# Designing a minibinder for an Rrf2 family transcriptional regulator

The target is an Rrf2 family transcriptional regulator from Planctomycetaceae.

Target sequence: MDTRFTVAAHVLGYLAWQGEQGVEWVSSDELGRSINTHSVVVRRLLTQLQKAGLIETRRGASGGSRLARAASAIHLGEVFDAVVESGTSLISFPREVERDECQVGEHIEAVLREVIAEAEAVFRRNLGRTSVAEFSQMVVNRMIKLGICCPSEEESRPAAARKHLPSVRPVEQSKTSSGSRKGKTTR

Starting binder sequence: GMSPAEKMAEYDRLVREWWAKARQAFANLRLAKKTGSKKDAAAYNAEVQNLLGQLDEVTQKQKRVLQ

Folding the sequences together gives this model.
């Protein structure tokens, strides 16, 4: 089973998330921890993603990877294309070890390849409708729905890896017509 | 209607707006957790739903621009 697409999508989604949290460069070790896989596997995929123009890399202690283009301009279809070899079918055919003497069999295989190719085109087109920005937003929505709060980036990262973002502060909901809050501390 | 370039620019603006609201939502929820108790779980859940509603409003604008 080929996991390259899902790992690559995870990398880009995580980079998009981290960029929005003020982290410009993300190490492959951190990406490996996020994906729960070895950093060697991540580095191999990073090379493919860089070749495809989806990420940039930088050496050094404060380096790592970042998106090469805005997350809104990158779609999951092109992420798939970057890490799945051209011509690789999602559905495998038996390995060709000798020439088929049966003409019906040859035409059956040819027709199946056409049917499968059309299905794969639909699959690819469907992936092309979701940007990395949308994907990241869906992840964040799920986290908020589950009540999950991210730790402060300042507490979890070396300062050298950060790119400054404008600070935000909580906004208390001071008026509700249908509910009550017990002051700022009633949560 | 909008040209393709104007649609892209408006979409990008809405993506930035979405993330500004998301950062604010996380800040609000972190404060609520530090100051809340289990007896206030309903108020916490109401705040979660309010913040999700605010984010969804921007998401719907994003979708309309892409149509």
């Amino acid at each position: 089973m080929d996991t390259r697409f899902t790992v690559a999508a995870h990398v880009l989604g995580y980079l998009a998330w981290q960029g929005e949290q003020g982290v410009e460069w993300v190490s492959s070790d951190e990406l490996g921890r996020s994906i729960n896989t070895h950093s060697v596997v991540v580095r191999r995929l990073l090379t493919q993603l860089q070749k495809a123009g989806l990420i940039e890399t930088r050496r050094g202690a404060s380096g790592g990877s970042r998106l090469a283009r805005a997350a809104s301009a990158i779609h999951l279809g092109e992420v798939f294309d970057a890490v799945v070899e051209s011509g690789t079918s999602l559905i495998s055919f038996p390995r060709e070890v000798e020439r088929d003497e049966c003409q019906v069999g040859e035409h059956i295989e040819a027709v199946l390849r056409e049917v499968i190719a059309e299905a794969e085109a639909v699959f690819r087109r469907n992936l092309g409708r979701t940007s990395v920005a949308e994907f990241s937003q869906m992840v964040v929505n799920r986290m908020i729905k589950l009540g999950i709060c991210c730790p402060s980036e300042e507490e979890s990262r070396p300062a050298a890896a950060r790119k400054h973002l404008p600070s935000v502060r909580p906004v208390e909901q001071s008026k509700t017509s249908s509910g009550s809050r017990k002051g700022k501390t009633t949560r | 209607g909008m040209s393709p370039a104007e649609k892209m620019a408006e979409y990008d603006r809405l993506v930035r707006e979405w993330w500004a609201k998301a950062r604010q939502a996380f800040a609000n929820l972190r404060l609520a957790k530090k100051t809340g108790s289990k007896k206030d779980a309903a108020a916490y859940n109401a705040e979660v739903q309010n913040l999700l509603g605010q984010l969804d409003e921007v998401t719907q604008k994003q979708k309309r621009v892409l149509q």

All structures and binding outcomes here are computed predictions, not measurements.

## Variant 1: Q24E and A32E

The starting binder is the first parent sequence. In its helix 1, Q24 grazes target V168 and V171, while A32 has no stable contact. Do two glutamates here weaken or strengthen predicted binding?

Prediction: They weaken it greatly. No reliable pose emerges to explain why, and the parent sequence stays.

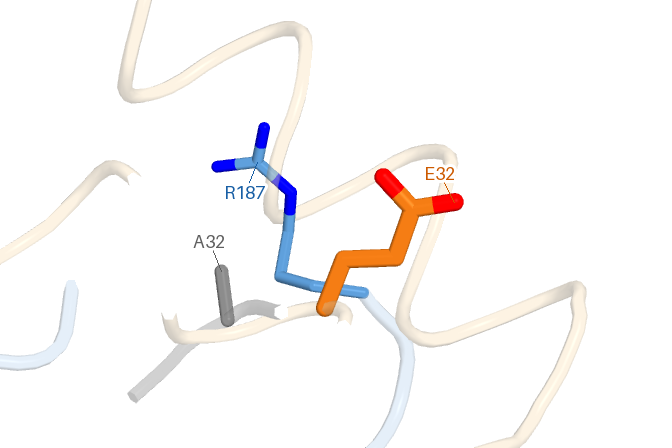
A32E overlaid on the parent pose near target R187, with the old side chain gray, the new one orange and target residues blue. These views use one predicted model apiece and draw its polar contacts as dashes; the text counts only contacts that most of the models share.

## Variant 2: A20K and L55Q

Binder A20 in helix 1 has no lasting contact, and L55 in helix 2 brushes target N141 and I144. True or false: this pair strengthens predicted binding?

Prediction: True, binding improves, and this becomes the parent sequence. K20 finds no partner and Q55 only brushes target I144. The binder shifts, gaining a hydrogen bond from Y11 to target S131 and packing A25 and L29 against target I144 and G147, while its Y44 and V48 lose contacts. This reseating may explain the gain, but neither replacement is tested alone.

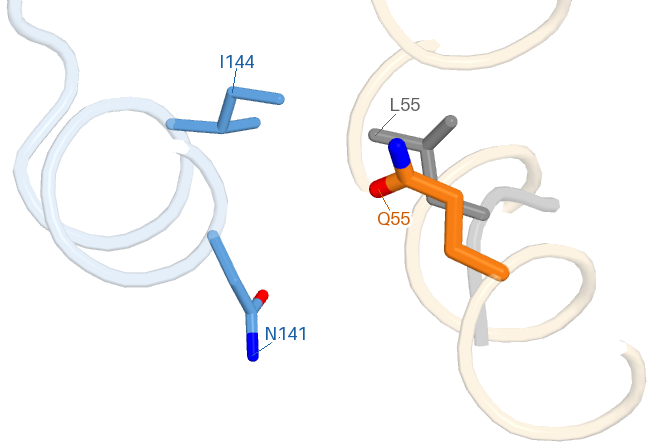
L55Q beside target N141 and I144.

## Variant 3: V15I

Binder V15 in helix 1 rests against target A133. Does isoleucine reduce predicted binding?

Prediction: Yes, sharply. The binder cannot be placed with confidence, possibly because there is little room for an extra carbon.

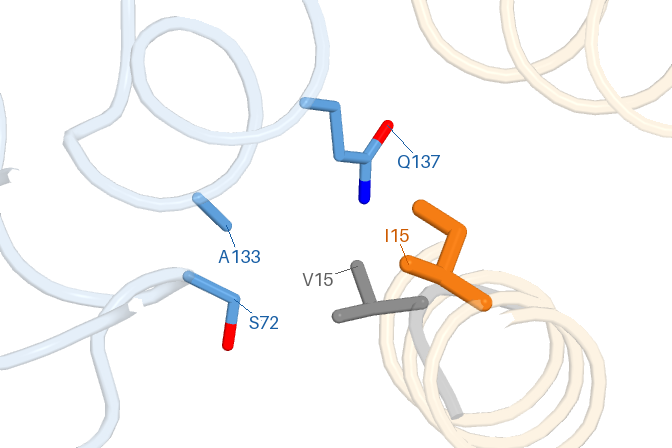
V15I overlaid on the parent pose, with target S72, A133 and Q137.

## Variant 4: E47D

Binder E47 in helix 2 lies near target E172, another negative charge. Claim: the aspartate variant and the parent sequence are predicted to bind about equally. True or false?

Prediction: False; the variant binds far worse and has no dependable pose. Aspartate keeps the charge on a shorter side chain, and the contacts do not explain so large a loss.

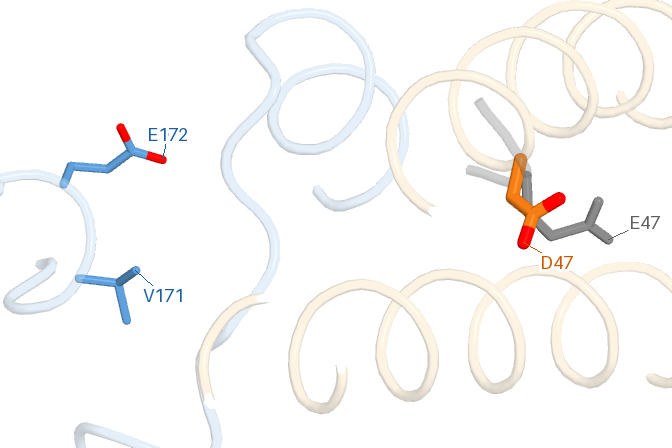
E47D near target V171 and E172.

## Variant 5: A27R and G36K

Neither binder A27 in helix 1 nor G36 in the loop touches the target consistently. How would you characterise the outcome of adding two positive side chains?

Prediction: Greatly improved binding, so both replacements join the parent sequence. Neither new residue makes a stable contact. In the shifted pose, binder K33 hydrogen-bonds to the backbone of target G147, while binder Y11, V15 and F26 let go of target S131, A133 and C150, respectively. The benefit may be indirect, through charge or loop shape.

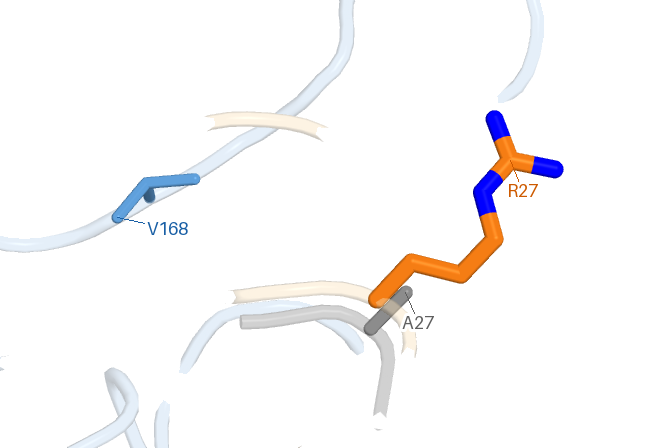
A27R near target V168.

## Variant 6: V48E

Binder V48 in helix 2 lightly touches target I144. Does glutamate weaken or strengthen predicted binding?

Prediction: It weakens it greatly. E48 packs against target I144, and holding a charge beside this hydrophobic side chain probably costs favorable interactions with water.

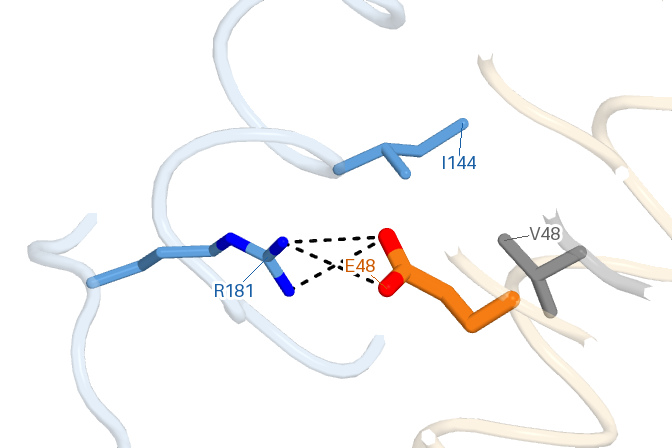
V48E with target I144 and R181.

## Variant 7: W18Q and F26Y

In binder helix 1, W18 covers target Q137, V140 and N141, and F26 meets target V140, M143, I144 and C149. True or false: these more polar replacements strengthen predicted binding?

Prediction: False; binding is essentially unchanged, and the parent sequence stays. Q18 keeps only target Q137. Y26 contacts target W17, Q21, I144 and C149 and hydrogen-bonds to the C150 backbone. As the pose shifts, binder Y11 trades target S72 for E134, and binder D12 loses its hydrogen bond. Gains and losses may cancel.

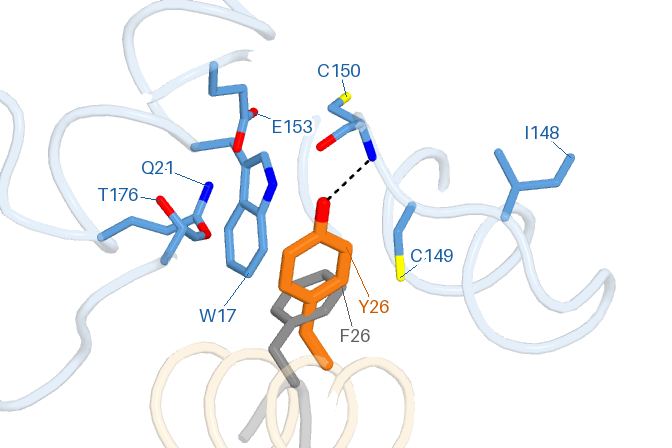
F26Y among target residues including W17, Q21, C149 and C150.

## Variant 8: F26L

Binder F26, on the hydrophobic patch around target I144, now changes alone. Does leucine reduce predicted binding?

Prediction: No, binding holds, though F26 is retained. L26 touches target W17, I144 and C149, and binder R23 gains a salt bridge to target E20. An aromatic ring appears dispensable here.

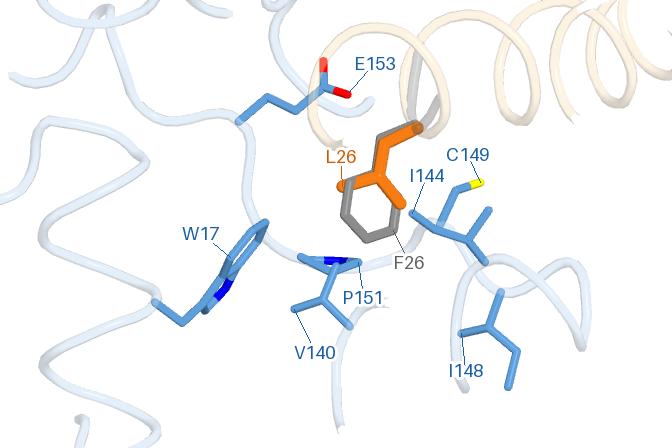
F26L with the parent overlaid on the new pose, near target W17, V140, I144 and C149.

## Variant 9: Y11S and W18H

In binder helix 1, Y11 leans on target S72, and W18 spans target Q137, V140 and N141. Claim: these smaller residues leave predicted binding about equal. True or false?

Prediction: False; the variant binds far worse. S11 has no steady partner and H18 reaches only target Q137, although binder V15 regains target A133. Variant 7 tolerates similar trimming at position 18, which hints that Y11 matters, but F26Y may compensate there.

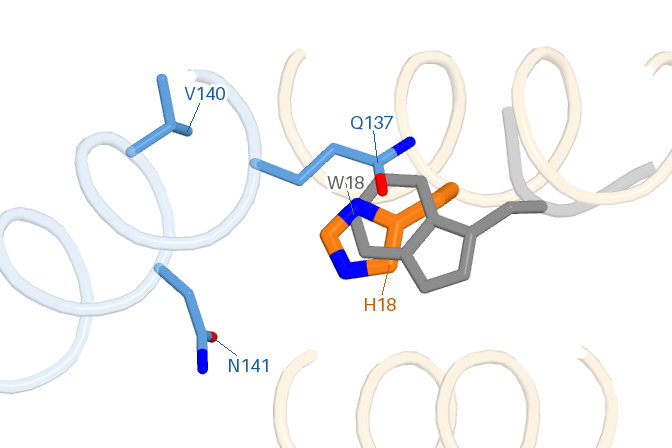
W18H with target Q137, V140 and N141.

## Variant 10: W19E and R23Y

In binder helix 1, W19 nestles among target W17, E20, S136, Q137 and V140. Binder R23 touches target Q21 and hydrogen-bonds to the E20 backbone. How would you characterise the outcome of replacing both?

Prediction: Severely impaired binding, with no trustworthy pose. Putting a charge in place of a well-packed ring is a likely cause, though losing the arginine may contribute.

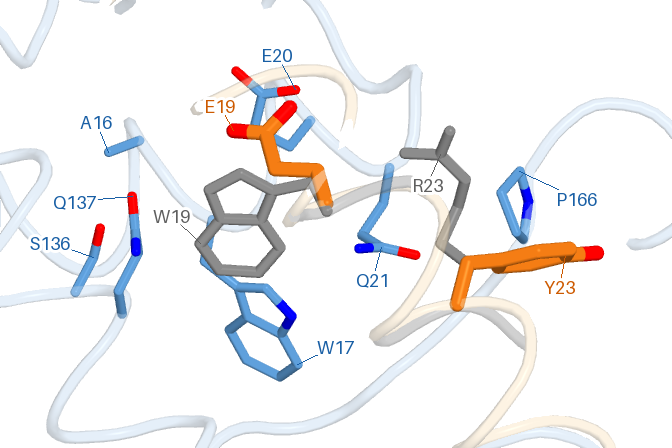
W19E and R23Y overlaid on the parent pose, near target W17, E20, Q21, S136 and Q137.

## Variant 11: Y11K and D12T

Both residues in binder helix 1 engage target S72, Y11 by packing and D12 by a hydrogen bond. Do the replacements weaken or strengthen predicted binding?

Prediction: They weaken it greatly, leaving the pose uncertain. This fits a role for Y11, though again it is not changed alone.

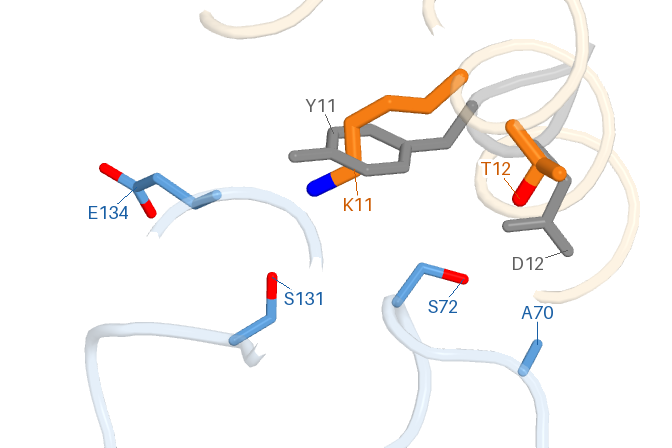
Y11K and D12T overlaid on the parent pose, with target A70, S72, S131 and E134.

## Variant 12: M8N

Binder M8, early in helix 1, skims target S72. True or false: asparagine strengthens predicted binding?

Prediction: False; binding is essentially unchanged, and M8 stays. N8 makes no lasting contact, suggesting that the original touch contributes little.

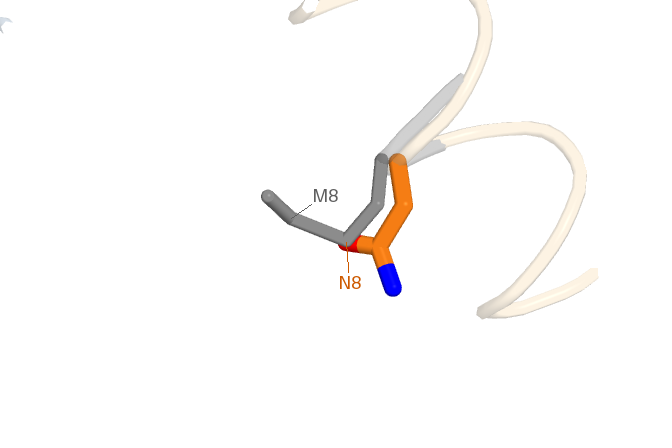
M8N with the parent overlaid on the new pose and no target residue close enough to draw.

## Variant 13: A5E and W19I

In binder helix 1, A5 has no regular partner, while W19 links target W17 and E20 with S136, Q137 and V140. Does this pair reduce predicted binding?

Prediction: Yes, by a wide margin. E5 makes no stable contact, and I19 keeps only target W17 and E20. Binder A22 and F26 pick up target W17 and C150, apparently too little to offset the shorter reach at position 19. A cost from A5E remains possible.

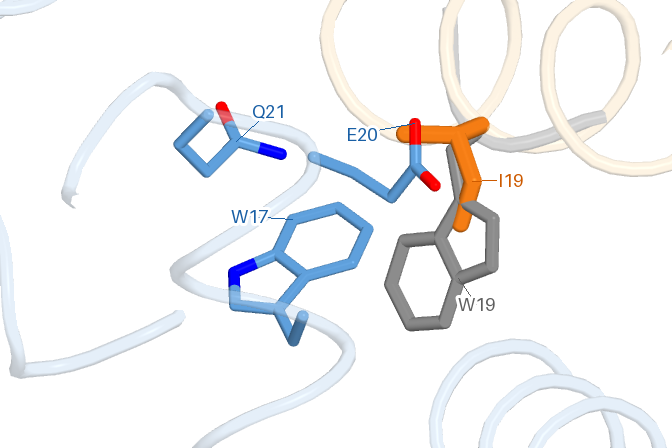
W19I with the parent overlaid on the new pose, beside target W17, E20 and Q21.

## Variant 14: K34G and Q62R

Binder K34 in helix 1 has no persistent contact, and Q62 in helix 2 hydrogen-bonds to target Q137. Claim: this variant matches the parent sequence in predicted binding. True or false?

Prediction: False; it binds far worse, without a reliable pose. Glycine may loosen the helix, arginine may disrupt the hydrogen bond, or both.

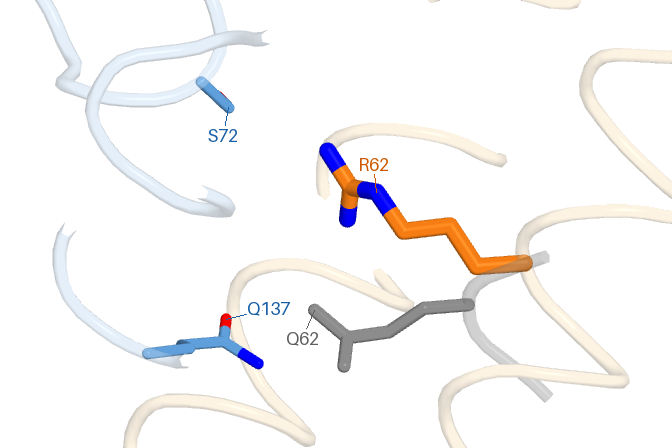
Q62R overlaid on the parent pose, with target S72 and Q137.

## Variant 15: W19L

Binder W19, lying between target W17 and Q137, is the only residue changed. How would you characterise the outcome with leucine?

Prediction: Impaired binding. L19 holds target W17 and E20 but loses S136, Q137 and V140, while binder F26 regains target C150. Hydrophobicity alone seems insufficient at position 19.

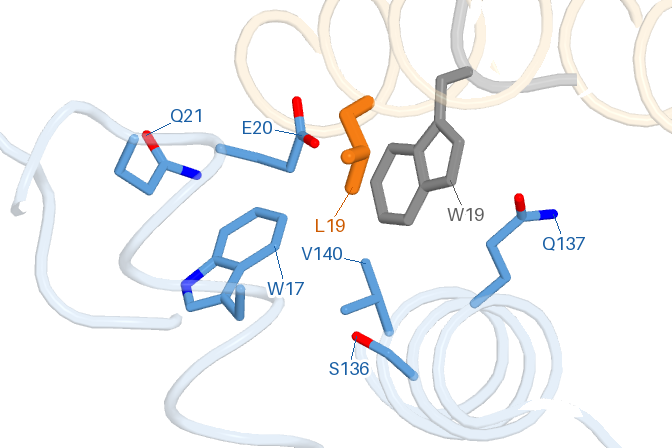
W19L with target W17, E20, Q21, S136, Q137 and V140.

## Variant 16: F26M

Binder F26 in helix 1 sits against target V140, M143, I144 and C149. Does methionine weaken or strengthen predicted binding?

Prediction: Neither; it is steady, and F26 stays. M26 keeps target I144 and C149, while binder R23 exchanges packing on target Q21 for a salt bridge with E20. Every residue tried at position 26 reaches target I144 and C149, which may be enough.

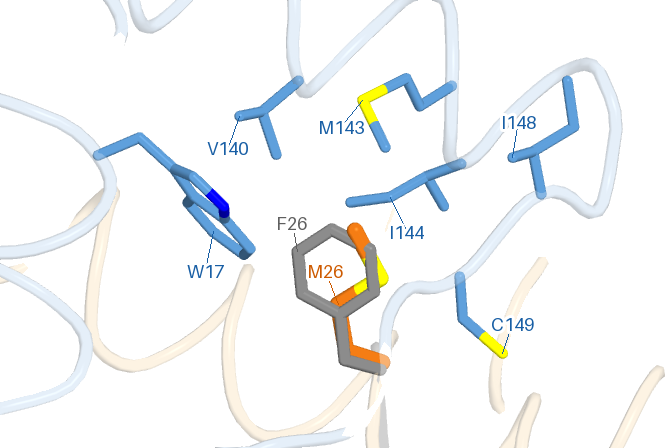
F26M with the parent overlaid on the new pose, near target V140, M143, I144 and C149.

## Variant 17: W19F

The double ring of binder W19 touches target W17, E20, S136, Q137 and V140. True or false: phenylalanine strengthens predicted binding?

Prediction: True, binding improves, and W19F enters the parent sequence. F19 keeps all those partners, and binder V15 regains target A133. A single flat ring seems to span the site as leucine and isoleucine cannot, perhaps while letting the helix settle better than tryptophan does.

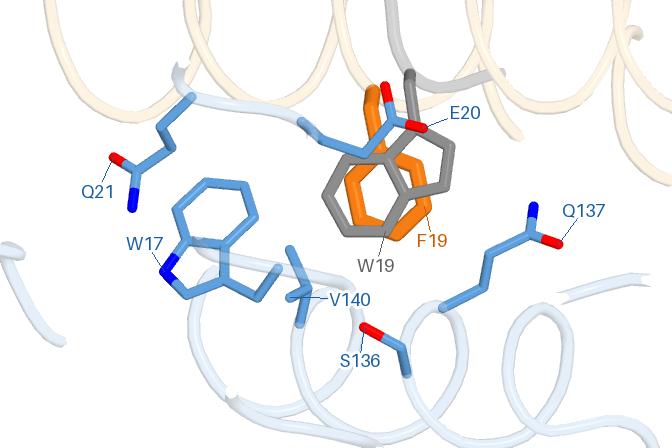
W19F with target W17, E20, Q21, S136, Q137 and V140.

## Variant 18: R16K

Binder R16 in helix 1 just reaches target E20. Does lysine reduce predicted binding?

Prediction: No, binding holds, and R16 stays. K16 packs against target E20 and forms a salt bridge with it. The pairing may only repay the cost of drawing both charges away from water.

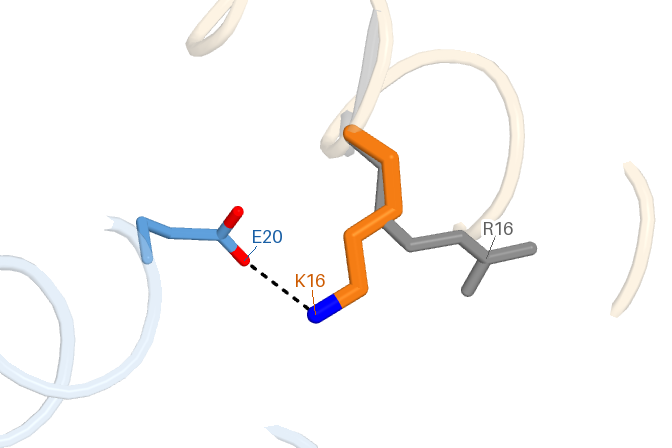
R16K beside target E20.

## The final design

Variant 17 is the best overall, carrying W19F, A20K, A27R, G36K and L55Q. It is predicted to bind far better than the start, with a confidently modelled interface.

Final binder sequence: GMSPAEKMAEYDRLVREWFKKARQAFRNLRLAKKTKSKKDAAAYNAEVQNLLGQQDEVTQKQKRVLQ

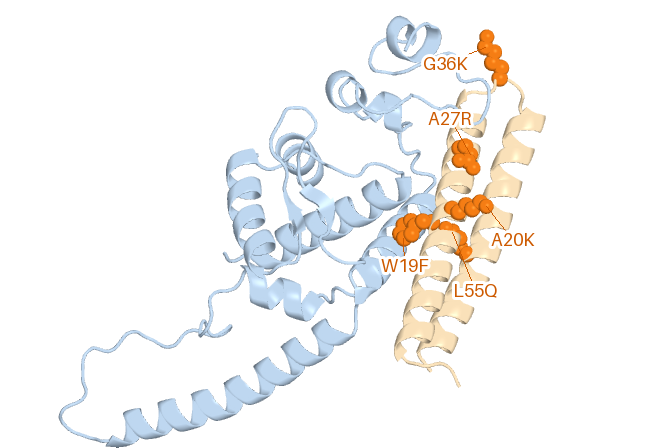
The final complex, with the target pale blue, the binder pale orange and side chains that differ from the start as orange spheres.

## What this target wants from a binder

The predictions favor an interface carried mainly by binder helix 1. Position 19 does best with an aromatic ring reaching from target W17 and E20 to S136, Q137 and V140, with phenylalanine ahead of tryptophan. Position 26 accepts phenylalanine, leucine or methionine near target I144, and binder A25, L29 and L52 extend that hydrophobic face.

They also favor keeping valine at binder position 15 and, less certainly, tyrosine at 11. Binder W18 packs around target V140, while binder D12, R23, R30 and Q62 supply hydrogen bonds, though none is tested alone. The favored sequence has positive side chains at 20, 27 and 36 and glutamine at 55, all introduced in pairs and possibly acting indirectly.

The predictions argue against isoleucine at binder position 15, leucine at 19, aspartate at 47 and glutamate at 48. Paired replacements also cast doubt on glutamate or isoleucine at 19, and on glycine at 34 together with arginine at 62.